The starting design is a 77-residue minibinder set against 1,4-dihydroxy-2-naphthoyl-CoA hydrolase from Pseudomonadaceae.

Target: MAEREELIDIGLTLASRGELMPDAVFVSRTILFGDCDPAGVVYTPRFSHFAVEAIGVALDRWVGGPGLRAVMSFNILPPVRAMSIELLSPLTWDDEMTIKVGVARLGEHSFTFLVEGVVGEGVLSFTANVTHVCVSPESKEVVPIPAPLRALLS

Starting design: MKSLYEIALGQVEYLARNIGKNPNLGLKDFIEESFREAGEEFGSNRIKRIDVEVKDDSVRFTLADKDETVTLTAEKR

Structure prediction before any mutation:
């Protein structure tokens, strides 16, 4: 395997499985014919949508209601600062995927979700790490994770 | 078609010009577009990994296929 890297700087955190988990959320997703290109494999850009949508479902379940609205009620916007996706095995229509979402990391100002899509008897199809940062809607500056949000993700 | 490096360079240049704005609204779409750029051929699953990290003054972008990995980091100027 060849690696080619031009580096000036900043550590990119490799995907990791966190030890700080609320109850993980499992989202069922049947791969539809419409998710696929004409060759019958999932249209690759869909994976970014699978990850973000599953996170939304997890937030809803942890809150017991509209999760994004709850997060924003803590007077922050949670923009995505980083996202990584690894594609491990192909998907085709009628595959039954279970997407597991958990909190992999809680920092001082940021939090990371680990998303894992699994098919069949435990075949890992993709993984994603999605890092959000807390930003004040007023100042647009990065702020610490609000206490109620930290409690929700703990 | 395009090399992994050529794709990564174009994408990281885009991010570097847009650092400091609110790019998270488009990061899902940016990743989608990056996959699309790399897999222009019908049925291609060429790209196996994509990583993006946006900081205040810099962006790091990684693309990998089965054979190689390219990581580029650029600063906003």
């Amino acid at each position: 395997m060849a690696e080619r890297e031009e580096l000036i700087d900043i550590g990119l955190t490799l995907a990791s499985r966190g030890e700080l988990m609320p109850d993980a959320v499992f989202v069922s997703r049947t791969i539809l014919f419409g998710d696929c290109d004409p060759a019958g494999v999932v249209y690759t850009p869909r994976f970014s949508h699978f990850a973000v949508e599953a996170i939304g479902v997890a937030l809803d379940r942890w809150v017991g209601g509209p999760g994004l609205r709850a997060v924003m009620s803590f007077n922050i916007l949670p923009p995505v600062r980083a996202m990584s996706i690894e594609l491990l095995s192909p998907l085709t229509w009628d595959d039954e995927m279970t997407i597991k979402v958990g909190v992999a990391r809680l920092g001082e100002h940021s939090f990371t979700f680990l998303v894992e899509g699994v098919v069949g008897e435990g075949v890992l199809s993709f993984t994603a790490n999605v890092t959000h940062v807390c930003v004040s809607p007023e100042s647009k500056e990065v702020v610490p994770i609000p206490a109620p949000l930290r409690a929700l993700l703990s | 078609m395009k090399s992994l490096y050529e794709i990564a360079l174009g994408q990281v240049e885009y991010l570097a010009r847009n650092i400091g704005k609110n790019p998270n609204l488009g990061l899902k779409d940016f990743i989608e577009e990056s996959f699309r750029e790399a897999g222009e051929e019908f049925g291609s699953n060429r790209i196996k990994r994509i990583d993006v990290e946006v900081k205040d003054d810099s962006v790091r972008f990684t693309l990998a296929d089965k054979d190689e990995t390219v990581t580029l980091t650029a600063e906003k100027r």

The binder's first strand pairs with a target strand, with binder K48, I50, V52 and V54 making backbone hydrogen bonds to target L87, I85, M83 and R81. Alongside, the binder's second helix rests L27, K28, I31, E32 and F35 on that strand and on the target helix spanning T44 to V52.

However plausible they look, all structures and binding effects here are computed, not measured. Each candidate makes one swap in the parent, the best design so far, and replaces it only by improving on it.

Q: What does N45A do in a binder loop?

A: Predicted affinity falls sharply. The asparagine only grazes target V41, yet with alanine no reliable complex emerges. Asparagine often supports turns, so it may be shaping the loop.

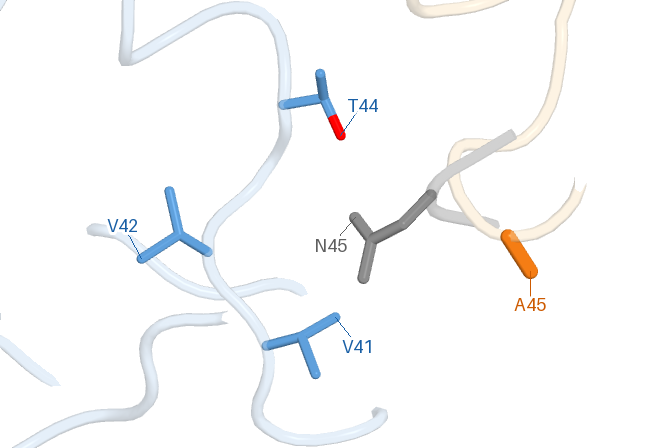
N45A overlaid on the parent's pose near target V41, V42 and T44, with the old side chain gray, the new one orange and target residues blue. Only one of the repeated predictions is pictured each time, with dashes for its possible hydrogen bonds; the discussion ignores those that don't recur across predictions.

Q: How does F35Y fare in the second helix?

A: Predicted affinity is about level, and F35 stays. Both rings lie against target T44 and P45. Tyrosine trades packing on target I85 for L87 and hydrogen-bonds to the I85 backbone, apparently an even exchange.

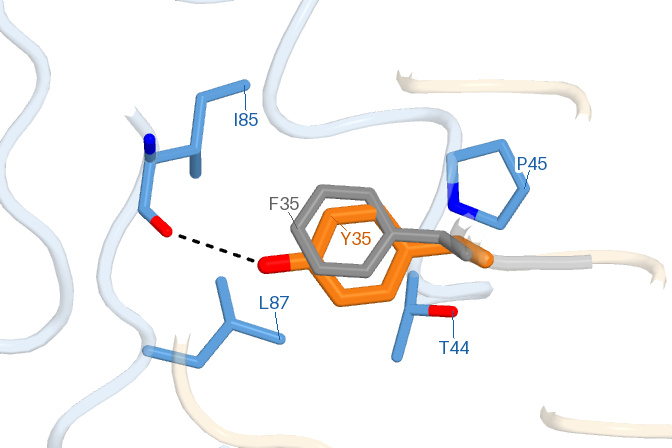
F35Y with target T44, P45, I85 and L87.

Q: What follows from D67Y, in another loop?

A: The swap is computed to be strongly unfavorable. D67 has no lasting contact with the target, and the candidate finds no dependable pose. Contacts offer no explanation, though the binder's own turn may need aspartate.

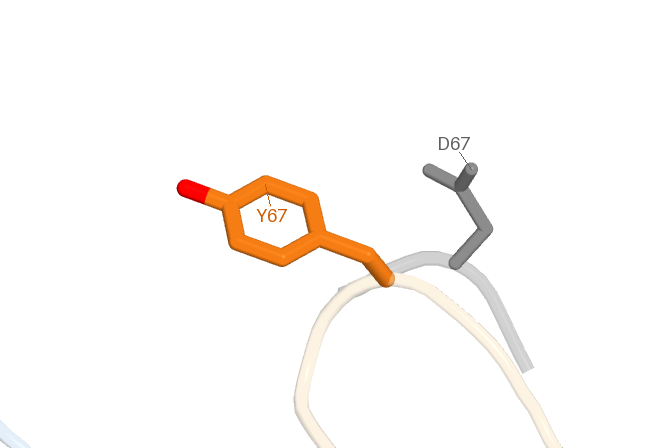
D67Y, with no target residue close enough to draw.

Q: And L72Y, in the third strand?

A: The modelled interaction gets much weaker. L72 does not steadily touch the target, but tyrosine leaves the binder's placement uncertain, perhaps because the larger ring disturbs its fold.

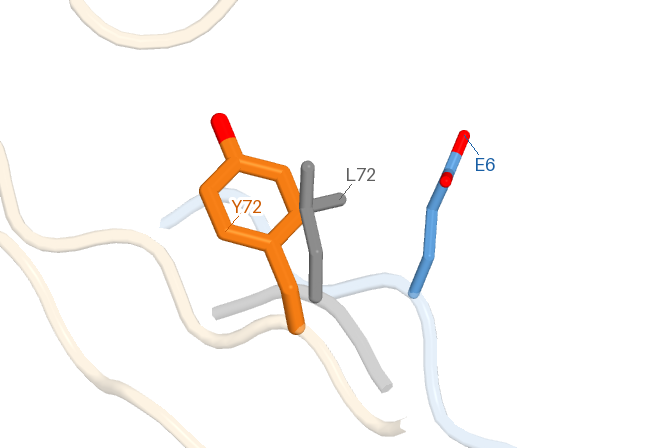
L72Y overlaid on the parent's pose, with target E6.

Q: What happens when K28E reverses a charge on the second helix?

A: Predicted affinity rises greatly, and this candidate becomes the parent. Glutamate retains lysine's backbone hydrogen bond to target S48 and its packing on S48, H49 and V52, while adding M83. Binder D29 gains a hydrogen bond to target H49, and binder I31 and V54 pack on target I85 and R81. A shorter, acidic side chain may let the helix settle better on a surface carrying histidine and arginine.

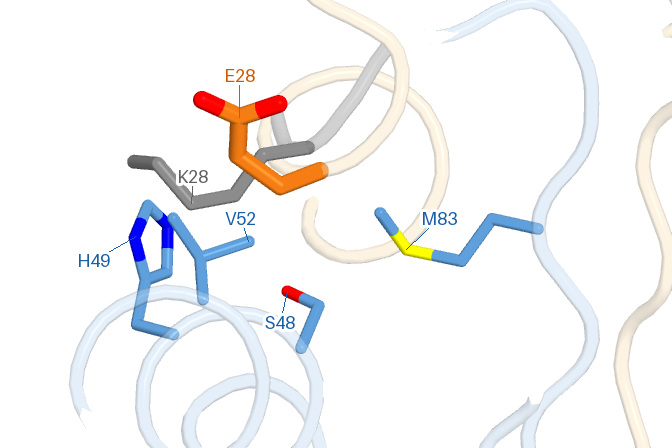
K28E with target S48, H49, V52 and M83.

Q: What about R36H, two turns along the helix?

A: The modelled interaction gets stronger, so H36 joins E28 in the parent. Arginine offers target Y43 a hydrogen bond; histidine keeps one, adds another involving backbone, and packs against the tyrosine. Binder E32 now touches Y43 too and forms a salt bridge with target R46. Binder E28 moves its backbone hydrogen bond from target S48 to H49, while binder L27 leaves target R81 and A82. The compact polar ring seems to draw this end of the helix in.

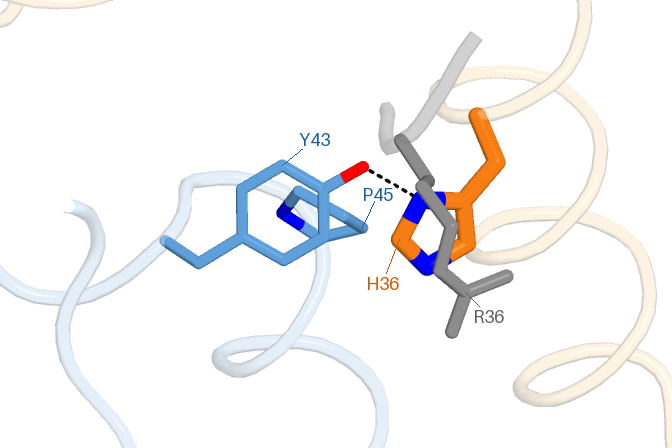
R36H with target Y43 and P45.

Q: How does the large ring of E28W fare?

A: Predicted affinity falls steeply. Tryptophan keeps target S48 and V52 and reaches I55, V80, M83 and V130, but abandons H49. The binder shifts, losing the E32 salt bridge to target R46 and the packing of E32 and H36 on target Y43. The added hydrophobic contact apparently comes at the cost of seating the helix.

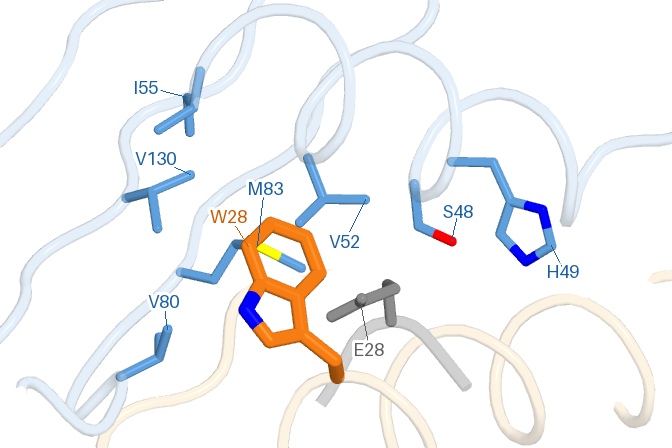
E28W with target S48, H49, V52, I55, V80, M83 and V130.

Q: With H36 in place, what does restoring lysine through E28K do?

A: It is computed to be highly unfavorable. Lysine still lies against target S48, H49 and V52, but the backbone hydrogen bond to H49 disappears, as does packing of binder E32 on target Y43 and binder V54 on target R81. Glutamate leads lysine in both settings, suggesting that charge or length matters here.

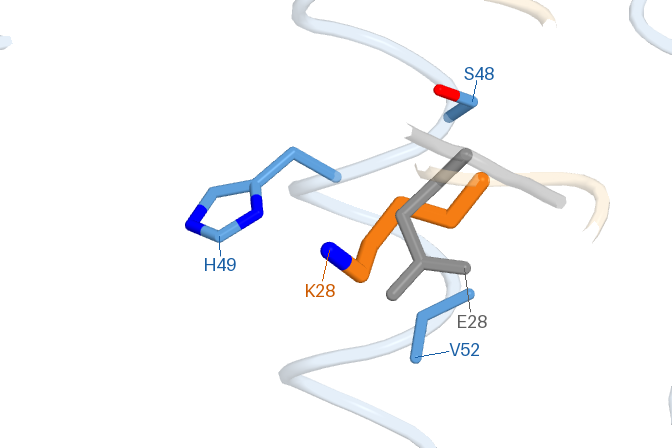
E28K with target S48, H49 and V52.

Q: What comes of K48Y in the first strand?

A: The modelled interaction gets far weaker. K48 pairs with target L87 through its backbone, which tyrosine could in principle do too, yet no trustworthy pose forms. The ring may fit poorly at the start of the strand.

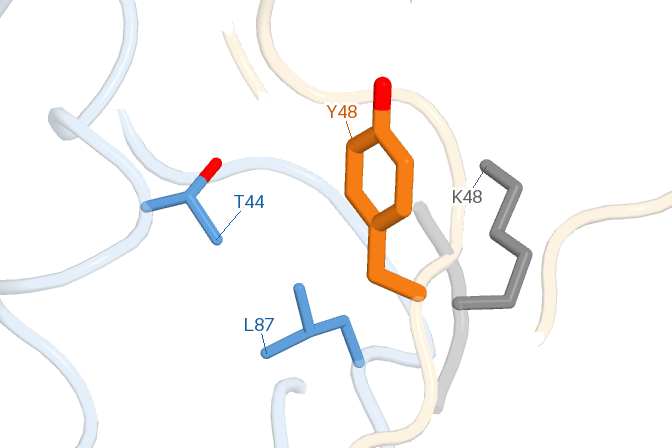
K48Y with target T44 and L87.

Q: How does L27F play out near the start of the second helix?

A: Predicted affinity falls. Either side chain rests on target V80, but with phenylalanine the binder moves. Binder F42 gains contacts with target T44 and P45, while binder E28 loses target S48 and H49. The extra bulk probably displaces this end of the helix.

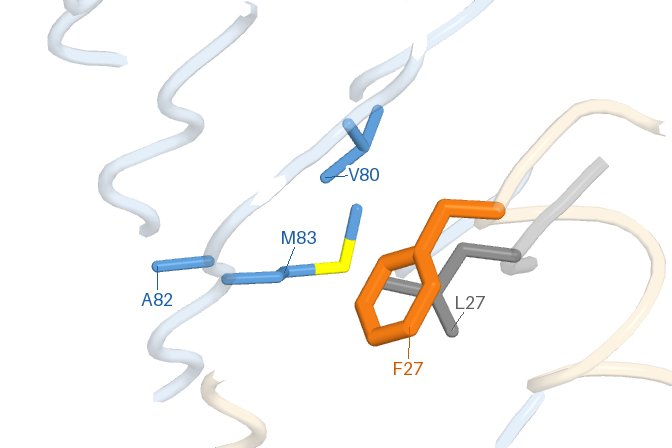
L27F with target V80, A82 and M83.

Q: What does I50L, an exchange of isomers, do in the first strand?

A: The result is computed to be very unfavorable. The backbone pairing with target I85 survives, but the pose changes. Binder I31 gains packing, whereas binder E28 loses its hydrogen bond to target H49, and binder E32 and I47 lose target Y43 and T44. Isoleucine's branch near the backbone suits strands and may help hold the geometry.

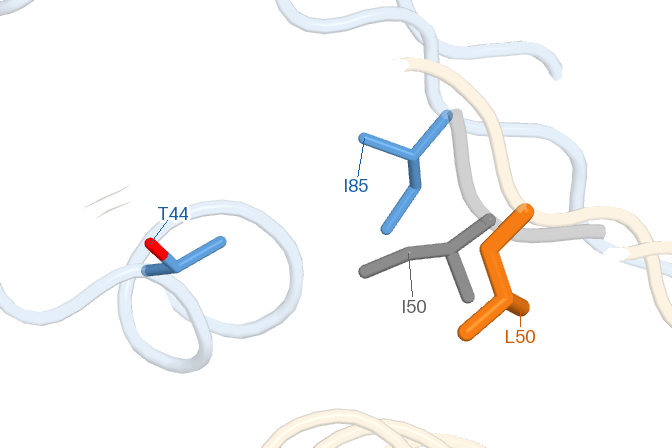
I50L with target T44 and I85.

Q: What is the effect of E75N in the third strand?

A: Predicted affinity falls a long way. Neither residue keeps contact with the target, yet the binder repositions, breaking the links from binder E28 to target H49 and binder E32 to target R46. The cause appears indirect.

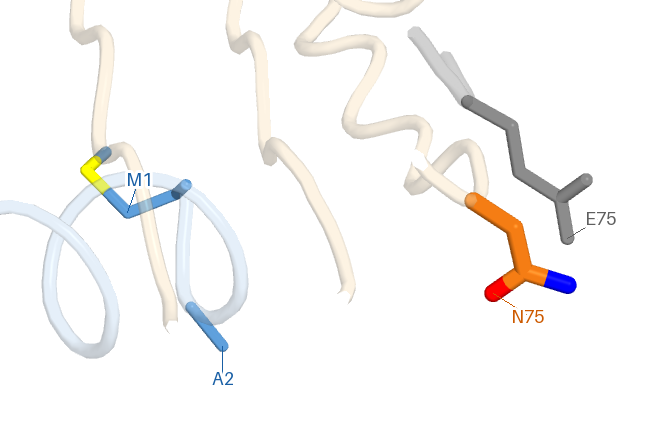
E75N with target M1 and A2.

Q: And T73N, on the same strand?

A: The modelled interaction gets weaker. This position also lacks steady target contact, before or after. The binder slides, with its E28 leaving target S48 and H49 for V80. Asparagine generally suits strands less well than threonine, which may contribute.

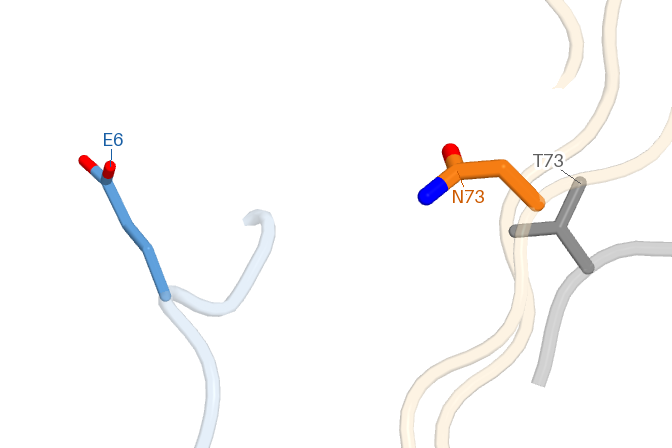
T73N with target E6.

Q: What does I47Y do just before the first strand?

A: Predicted affinity drops heavily. Isoleucine nestles against target T44, whereas the tyrosine candidate has no convincing placement. The space where loop meets strand may be too tight for the ring.

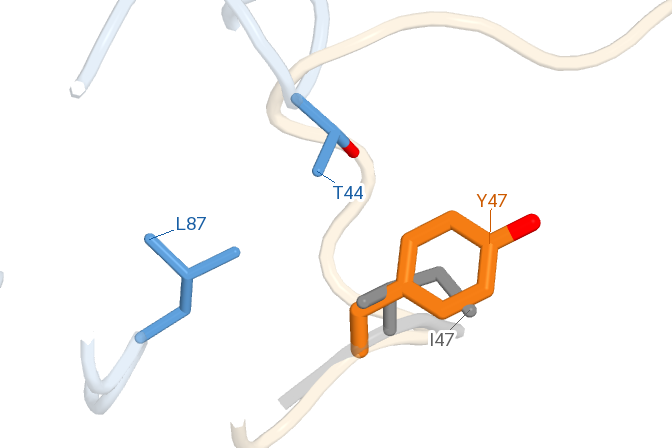
I47Y overlaid on the parent's pose, with target T44 and L87.

Q: How about K55H, at that strand's other end?

A: This swap is computed to be unfavorable. Neither side chain holds on to the target, but the pose drifts, separating binder E28 from target H49 and binder E32 from target Y43. Local contacts do not explain why.

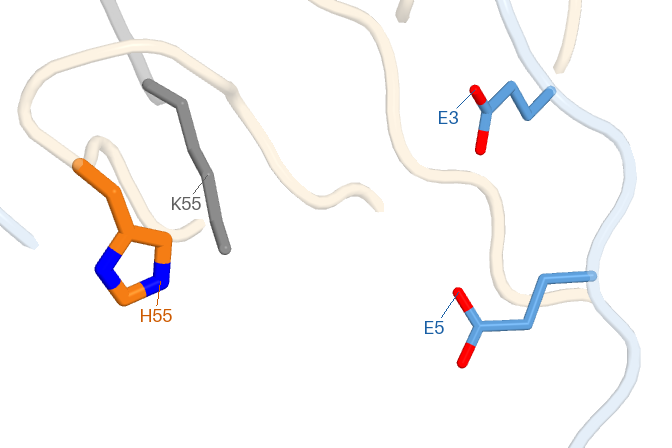
K55H with target E3 and E5.

Q: What happens with H36V in the second helix?

A: The modelled interaction gets much weaker. Valine touches target P45 but gives up all of histidine's contacts with target Y43, and binder E32 loses both Y43 and its salt bridge to target R46. Together with the arginine result, this suggests the site favors a side chain that can both hydrogen-bond and pack with Y43.

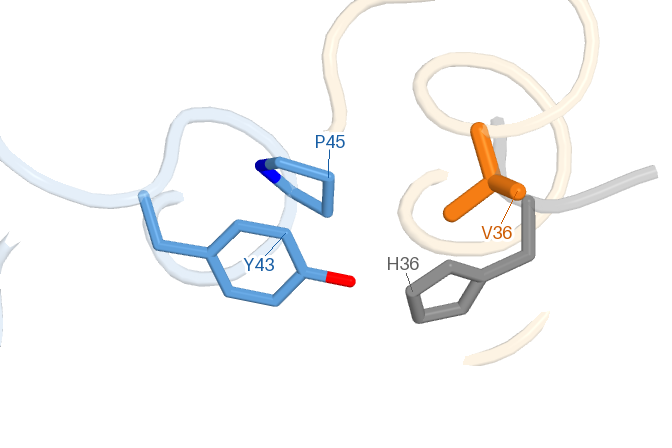
H36V with target Y43 and P45.

Q: What does R49Y do in the first strand?

A: Predicted affinity falls sharply. Arginine only brushes target I85 and E86, but with tyrosine no credible pose remains. Losing a positive charge near acidic E86 could matter, although such light contact cannot settle it.

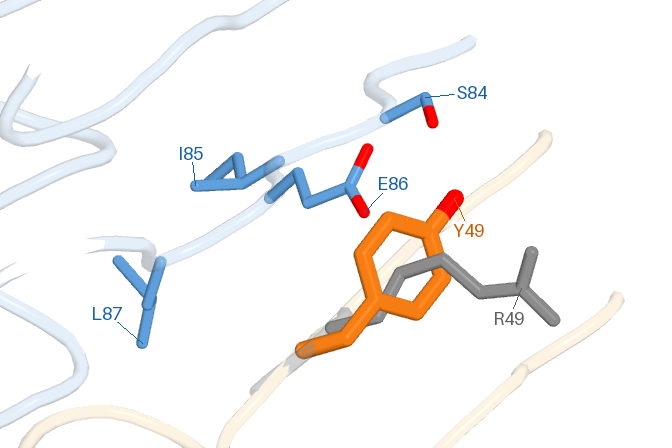
R49Y overlaid on the parent's pose, with target S84, I85, E86 and L87.

The best design overall carries K28E and R36H. Its interface is confidently modelled, and its predicted affinity is far above that of the start.

Final design: MKSLYEIALGQVEYLARNIGKNPNLGLEDFIEESFHEAGEEFGSNRIKRIDVEVKDDSVRFTLADKDETVTLTAEKR

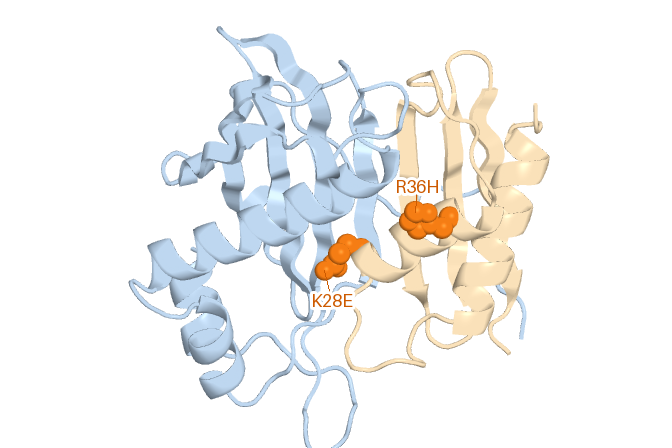
The whole final complex, with the target pale blue, the binder pale orange and the side chains that differ from the start as orange spheres.

For this target, the predictions favor a binder strand whose positions 48, 50, 52 and 54 pair with target L87, I85, M83 and R81, with isoleucine preferred over leucine at 50. On the neighboring binder helix, they favor leucine at 27 against target V80, glutamate at 28 against S48, H49 and V52, and histidine at 36 against Y43. Between these, binder E32 bonds to target H49 and R46, and either phenylalanine or tyrosine at 35 covers target T44 and P45.

The predictions disfavor lysine or tryptophan at binder position 28, valine at 36, phenylalanine at 27, and tyrosine at 47, 48 or 49. They also favor keeping binder N45, K55, D67, L72, T73 and E75, where the swaps tried weaken modelled binding despite little or no direct contact with the target.